# Nanobody variants against a dinitrogenase iron-molybdenum cofactor biosynthesis domain

The most distinctive residue of the site was the methionine that begins the target chain, which the starting nanobody touched with all three of its CDR loops. The target was a dinitrogenase iron-molybdenum cofactor biosynthesis domain-containing protein from Desulfurobacteriaceae. All structures and changes in binding described here were predicted, and none was measured.

Target sequence: MRIAVPVNEDNGLDSTICEHFGHAPYFAIIDVEGESINLSIFPNPAVEHAAGQIPRMLAEKGVNMIIASRMGEKAKLFFKQFGIEAVTGASGTLKDIISRITA

Starting nanobody: QVQLQESGGGLVQAGGSLRLSCVASGRTSSRMNIVWFRQAPGKERKFVAAIIGALPLYAESVKGRFTISRDNAKNTVHLQMNSLKPEDTAVYYCHSEFNSLGADYWGKGTQVTVSS

Here is the predicted structure of the unmutated complex.
Amino acid sequence: MRIAVPVNEDNGLDSTICEHFGHAPYFAIIDVEGESINLSIFPNPAVEHAAGQIPRMLAEKGVNMIIASRMGEKAKLFFKQFGIEAVTGASGTLKDIISRITA
Amino acid sequence: QVQLQESGGGLVQAGGSLRLSCVASGRTSSRMNIVWFRQAPGKERKFVAAIIGALPLYAESVKGRFTISRDNAKNTVHLQMNSLKPEDTAVYYCHSEFNSLGADYWGKGTQVTVSS
């Protein structure tokens, strides 16, 4: 399972979840396979106003799921078209997400 | 190879509850990531809930009504569905992404019918 999280910083586990995925300066990638967890963070290469650019970019990286704070229904449909399930309502830091995966 | 088997579907009145199970067999890891989808007649398959390691995730439409849980000893994931509505009527599928070699497994589905 490869999960993307839009984040405000490249600060490892202390990176905060970005409220609007389309404006995120970075994306975190969390790989989960059995007990193994891997985290990487990269700058968002997308131009903000190009619809579908972020879903396509994440799909090319093999992302299966995006965990975000807020997302419009049209954006959720774009992610789904690229085979990415969108889950909303997240807040806090990457540590919060990863500690719950490993609990 | 992995095989997934859903169970626990049926007919229930609105406001009722059902508990679905997804049993994994064959070559499985200690913790599989399991995703529940549902598909109503003539509709696209929709995400319902997932358990990623120990982290439960929910679609907005089921938050507070559905609870996903794992029993690793039995290689089973459960979906407790409370306060069921007619809109929850669908075939429910469990899906496993076991991605050490890109394997993608689906169950055959279980019918849930919620009468008004």

Residues are numbered sequentially along each chain, without an antibody numbering scheme. Every replacement was made in the binder, and each variant was compared with the reference, meaning the best design up to that point.

## N33P, F98S and A103V

In the variant carrying N33P, F98S and A103V, the interaction with the target was predicted to be stronger. In CDR1, N33 had packed against target M1 and hydrogen-bonded to the backbone of target V32. Proline gave up that bond and laid its nonpolar ring against both residues. In CDR3, F98 had made no steady contact, whereas serine formed a hydrogen bond with target E33. Binder position 103 had no lasting contact before or after.

Elsewhere, binder S29 engaged target G34 and E35, while binder R31 and A54 lost their bonds to the backbone of target I101, and A54 left target A103. The gain could not be assigned to any one replacement. All three were carried forward in the new reference.

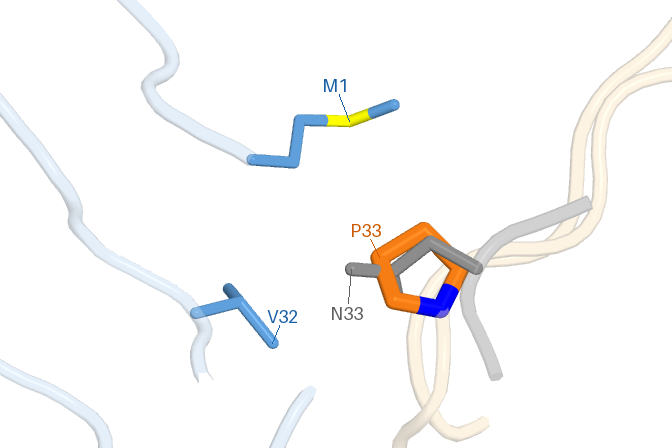
N33P beside target M1 and V32, with the old side chain in gray, the new one in orange and target residues in blue. Only one of the repeated predictions is pictured each time, with dashes for its possible hydrogen bonds; the discussion ignores those that don't recur across predictions.

## I52M

The I52M variant, built from the reference, was modelled as a far weaker binder. I52 in CDR2 had sat among the hydrophobic target residues M1, I3, V32 and I101, and with methionine no reliable complex was obtained. Methionine is also nonpolar, but it is longer, unbranched and more flexible, so this patch probably depended on shape as well as hydrophobicity. I52 was kept.

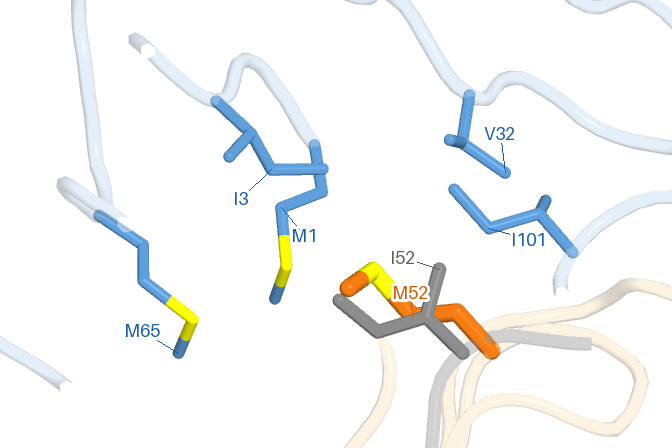
I52M with target M1, I3, V32, M65 and I101.

## R31N

When R31N was applied, binding was expected to weaken sharply. R31 in CDR1 had formed a salt bridge with target E35, hydrogen-bonded to its backbone and packed against target E35, I37 and T102. Asparagine only grazed this area. Being short and neutral, it could supply neither the reach nor the charge of arginine, which likely explained the loss. The reference was unchanged.

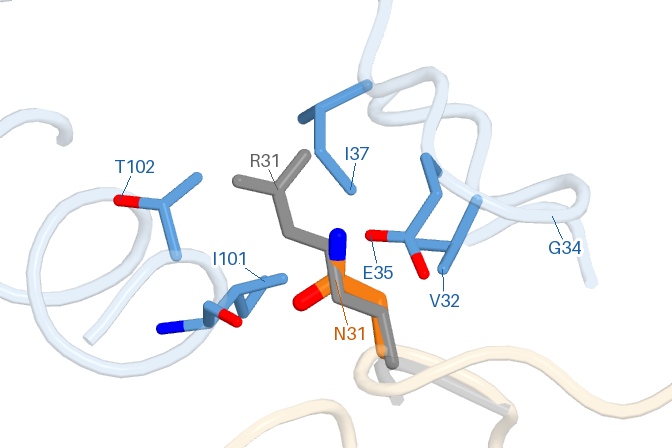
R31N with target V32, G34, E35, I37, I101 and T102.

## S29D

With S29D in place, predicted binding fell steeply. S29 in CDR1 had hydrogen-bonded to the backbone of target G34 and rested against G34 and E35. Aspartate still touched G34, but it lost the bond and brought a negative charge close to E35. Binder S30 also lost its backbone bond to E35, and binder R31 its packing there. Repulsion between the carboxylates plausibly disturbed this stretch of CDR1, and serine stayed.

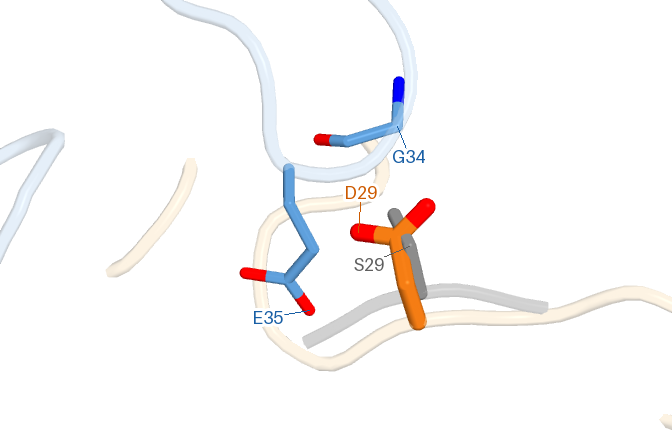
S29D beside target G34 and E35.

## P33V

The prediction was that P33V weakened binding greatly. Valine packed against target M1 and V32 just as proline had, so the local contacts did not explain the result. The losses lay elsewhere: framework residue R45 lost its backbone bond to target K80, and binder I52 no longer packed on target M1. Proline restricts the backbone in a way that valine cannot, and it may have helped to set how the nanobody sat on the target. P33 was retained.

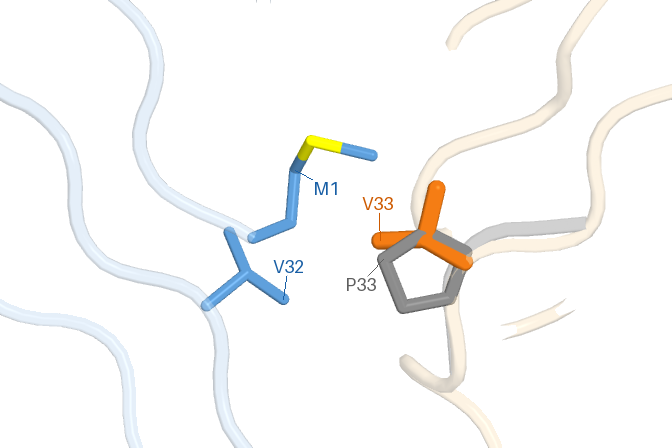
P33V beside target M1 and V32.

## R31N, A54Y and E97M

The modelled interaction of the variant with R31N, A54Y and E97M lost strength against the reference. N31 again gave up the salt bridge with target E35. In CDR2, tyrosine at 54 moved the backbone hydrogen bond from target R100 to I101 and packed against target A103. In CDR3, methionine at 97 traded a hydrogen bond with target N64 for packing on target M1. Binder S98 and N99 lost bonds to target E33, and binder S29 came away from E35.

The drop was smaller than with R31N alone, which suggested that one or both of the other replacements partly compensated. None was adopted.

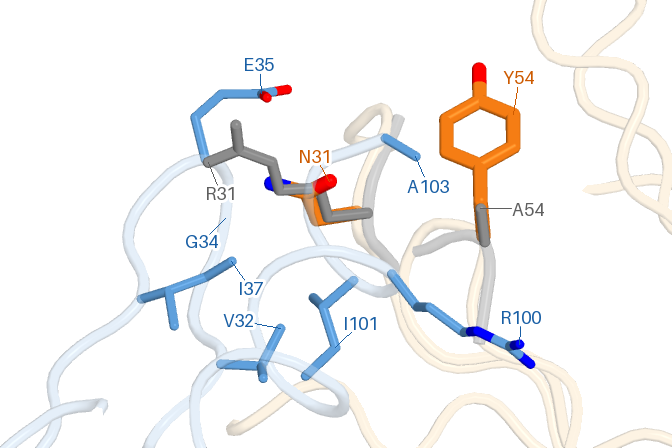
R31N and A54Y with target V32, G34, E35, I37, R100, I101 and A103.

## R31N, P33L and A54S

In the variant combining R31N, P33L and A54S, the computed interaction was much weakened. No dependable binding position emerged, so new contacts could not be read. The replacements removed the arginine paired with target E35 and the proline lying on target M1 and V32, and both positions had already proved sensitive. A54 had bonded to target R100 through its backbone, which serine could in principle also do, but its own effect was unknown. The reference stood.

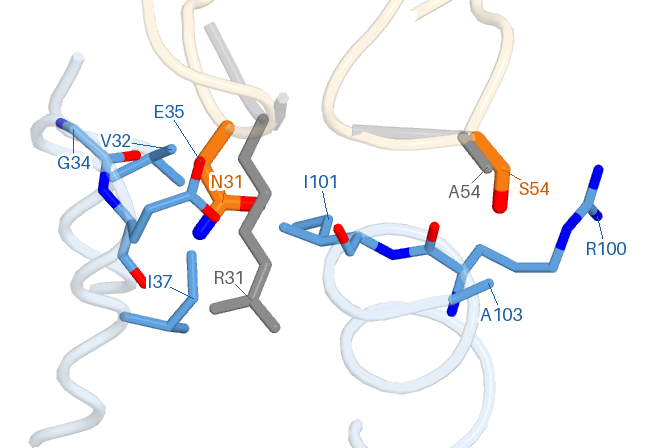
R31N and A54S, laid onto the pose of the reference, with target V32, G34, E35, I37, R100, I101 and A103.

## R31A

Made from the same reference, the R31A variant was predicted to be by far the weaker binder. Alanine kept some packing on target E35 but lost the salt bridge, the hydrogen bond and the contacts with target I37 and T102. Binder S30 also lost its backbone bond to E35. A small polar residue and a small nonpolar one had now fared alike, supporting the inference that the position needed length, positive charge or both. R31 remained.

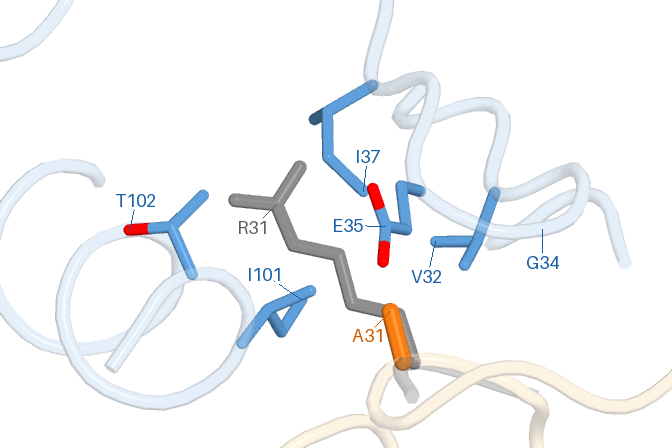
R31A with target V32, G34, E35, I37, I101 and T102.

## S29T, L57F and S100I

When S29T, L57F and S100I were applied together, binding was expected to weaken greatly. The complex could not be modelled with confidence. Threonine kept the hydroxyl of S29 but added a methyl group at the position facing target G34. Phenylalanine put a rigid ring where L57 of CDR2 had packed on target M65, I67 and V87. Isoleucine removed the hydroxyl with which binder S100, in CDR3, had bonded to target E33. Any of these could have been responsible, and all were discarded.

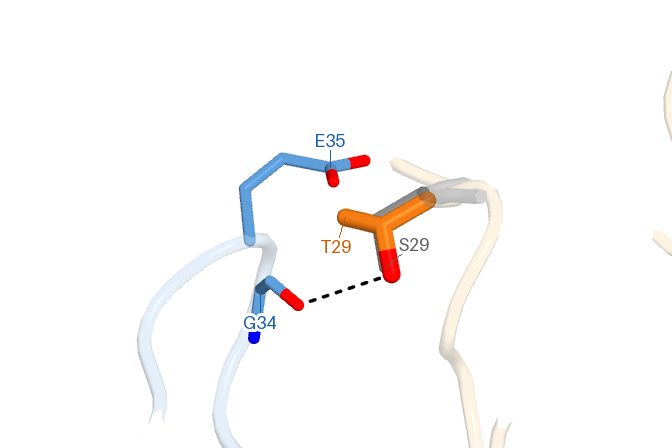
S29T beside target G34 and E35.

## I52N, Y58F and S98I

With I52N, Y58F and S98I in place, predicted binding dropped far below the reference. The variant had no trustworthy docked structure. Asparagine brought a polar amide to the hydrophobic patch around target I3 and V32, and isoleucine at 98 could not hydrogen-bond to target E33 as serine had. Y58 in CDR2 had only brushed target V87, so losing its hydroxyl seemed the mildest change, although the effects were not separated. Nothing was carried forward.

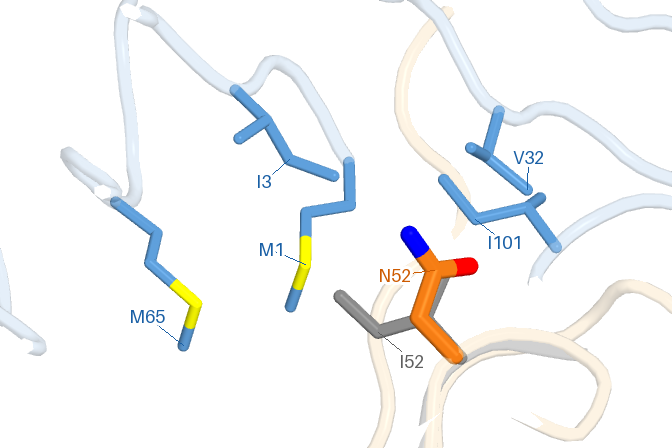
I52N, laid onto the pose of the reference, with target M1, I3, V32, M65 and I101.

## P33V, G53V and L57Y

The expectation for P33V, G53V and L57Y was much weaker binding. Here too the placement on the target was uncertain. P33V had already caused a large predicted loss alone, so the result said little about the other replacements. Valine added bulk and reduced backbone freedom at G53, which had lightly touched target R100 and I101. Tyrosine brought a large ring and a hydroxyl to the nonpolar surface of target M65, I67 and V87. The reference was kept.

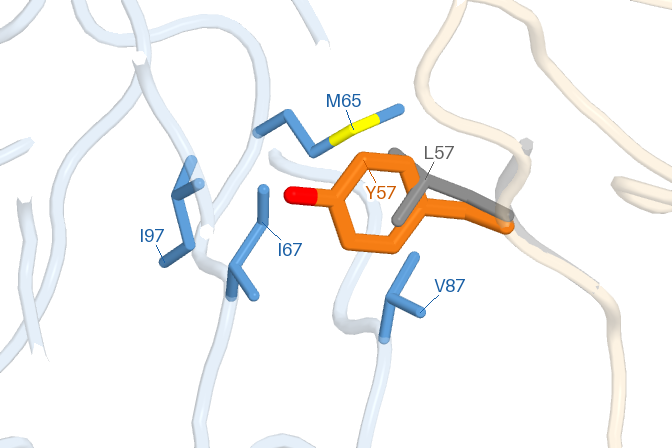
L57Y, laid onto the pose of the reference, with target M65, I67, V87 and I97.

## E97R

The predicted interaction of the E97R variant gained strength over the reference. Binder E97 had hydrogen-bonded to target N64, whereas arginine made only glancing contact with target M1 and N64, so direct contacts did not account for the gain. One possibility was electrostatic: the site included the acidic target residues E33, E35 and E85, and a binder with less negative charge might suit it better. This would also fit the milder loss in the variant containing E97M. E97R was carried forward in the new reference.

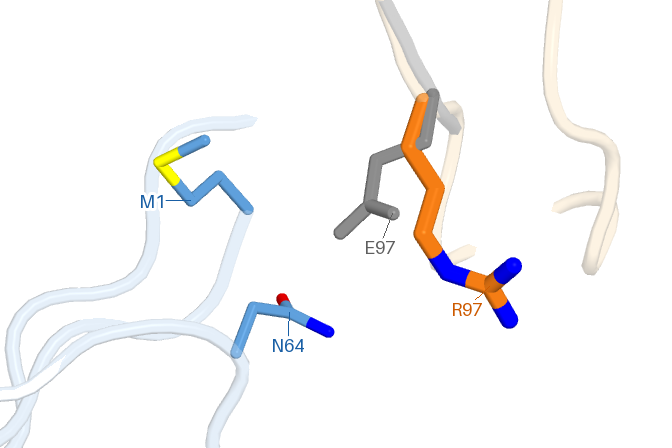
E97R beside target M1 and N64.

## I52T, L57V and S100G

In the variant with I52T, L57V and S100G, the interaction was predicted to be severely weakened. No convincing arrangement of the complex was found. Threonine was smaller and more polar than the isoleucine that had packed on target M1, I3, V32 and I101, and valine had less reach than leucine toward target M65, I67 and V87. Glycine removed the side chain that had bonded to target E33. Each plausibly cost contact, but their shares were unknown, and none was kept.

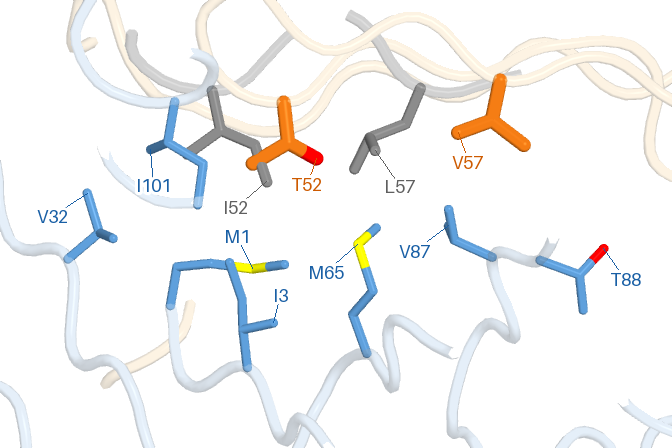
I52T and L57V with target M1, I3, V32, M65, V87, T88 and I101.

## R31N, P33L and A54S on the E97R reference

The R31N, P33L and A54S variant was built again, now with R97 present, and was computed to be much the weaker binder. As before, it had no reliable position on the target. Whatever R97 contributed, it apparently could not offset a set of replacements that removed the salt bridge to target E35 and the proline against target M1 and V32. The reference did not change.

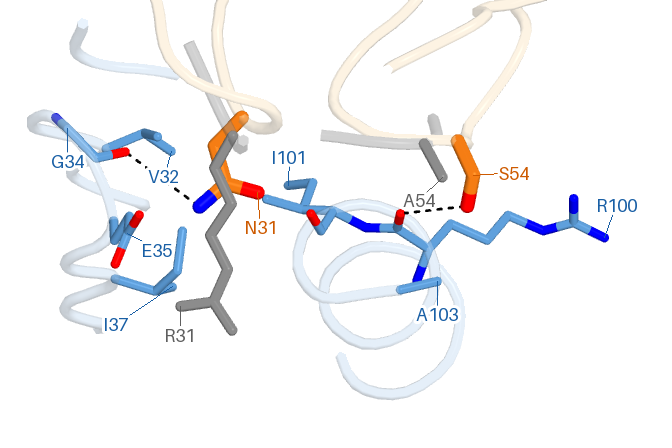
R31N and A54S with target V32, G34, E35, I37, R100, I101 and A103.

## L57D

When L57D was applied, binding was expected to weaken drastically. Leucine had covered target M65, I67 and V87, and with aspartate no credible complex was modelled. Burying a carboxylate against these nonpolar side chains would strip it of water without offering a polar partner, a likely cause of the loss. Unlike the earlier variants at 57, this one isolated the position and showed that it was sensitive in its own right. L57 stayed.

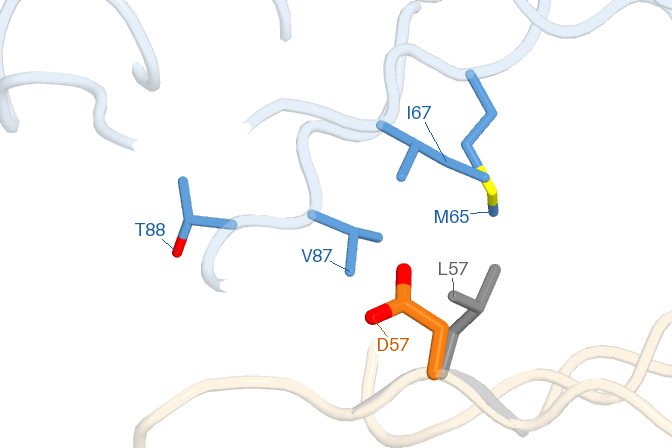
L57D, laid onto the pose of the reference, with target M65, I67, V87 and T88.

## I52Y, N99G and S100G

With I52Y, N99G and S100G in place, computed binding fell sharply. The binding geometry could not be established. Tyrosine may have been too large for the space that I52 had occupied beside target I3 and V32. Binder N99 had packed on target M1 and hydrogen-bonded to target N64, and both it and binder S100 had bonded to target E33 through their backbones. Adjacent glycines removed the side chains and probably loosened CDR3. The causes could not be disentangled, and the variant was set aside.

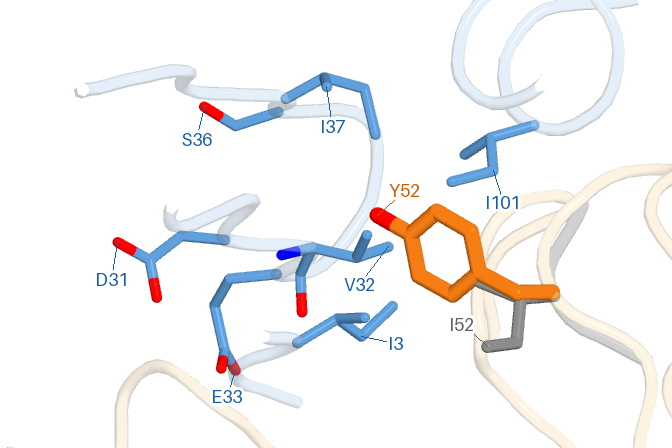
I52Y with target I3, D31, V32, E33, S36, I37 and I101.

## A54F

The prediction was that A54F left binding about unchanged. Phenylalanine kept the backbone hydrogen bond to target R100 and added packing against target A103, while binder R31 lost its packing on target E35. The gain and loss may have cancelled. Because position 54 bonded through its main chain, near the end of the target chain, it seemed able to hold a large ring without benefiting from it. Alanine was retained.

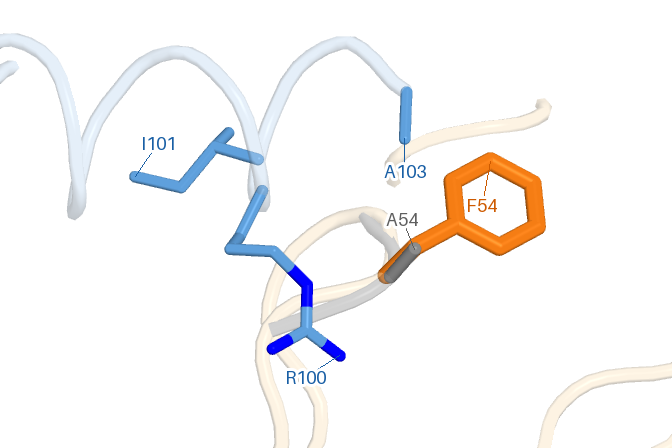
A54F with target R100, I101 and A103.

## The resulting design

The best design carried N33P, E97R, F98S and A103V. It was predicted to bind far better than the starting nanobody, and its interface was modelled with confidence.

Final nanobody: QVQLQESGGGLVQAGGSLRLSCVASGRTSSRMPIVWFRQAPGKERKFVAAIIGALPLYAESVKGRFTISRDNAKNTVHLQMNSLKPEDTAVYYCHSRSNSLGVDYWGKGTQVTVSS

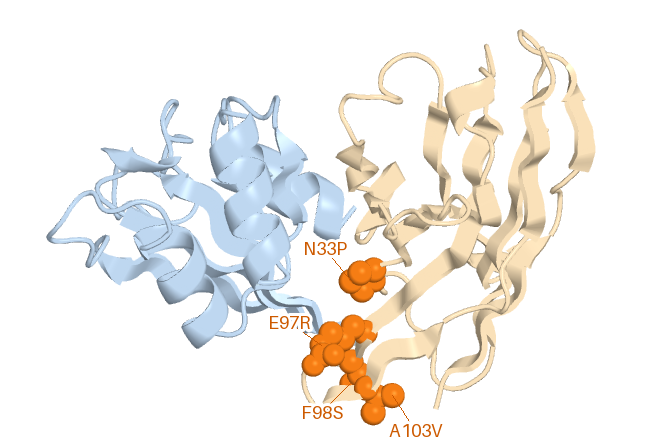
The whole final complex, with the target in pale blue, the binder in pale orange and the side chains that differ from the start as orange spheres.

## What the target wants from a binder

The predictions favored closely fitted aliphatic side chains on the target's hydrophobic strands: isoleucine at binder position 52 against M1, I3 and V32, leucine at 57 against M65, I67 and V87, and proline at 33 against M1 and V32. Even the conservative replacements I52M and P33V were costly, as was a negative charge at 57.

At the acidic loop of the target, the models favored arginine at binder position 31 to pair with E35 and serine at 29 to bond to the backbone of G34. Short neutral residues at 31 and an acid at 29 were best avoided. Binder S98, N99 and S100 supplied hydrogen bonds to target E33, although none was tested alone. Arginine was preferred to glutamate at binder position 97, possibly for its charge.

Binder A54 and L55 held target R100 through backbone bonds, and position 54 tolerated phenylalanine. Framework residues F37, R45, F47 and K63 completed the predicted interface along target K80, E85, V87 and T88, but were never varied.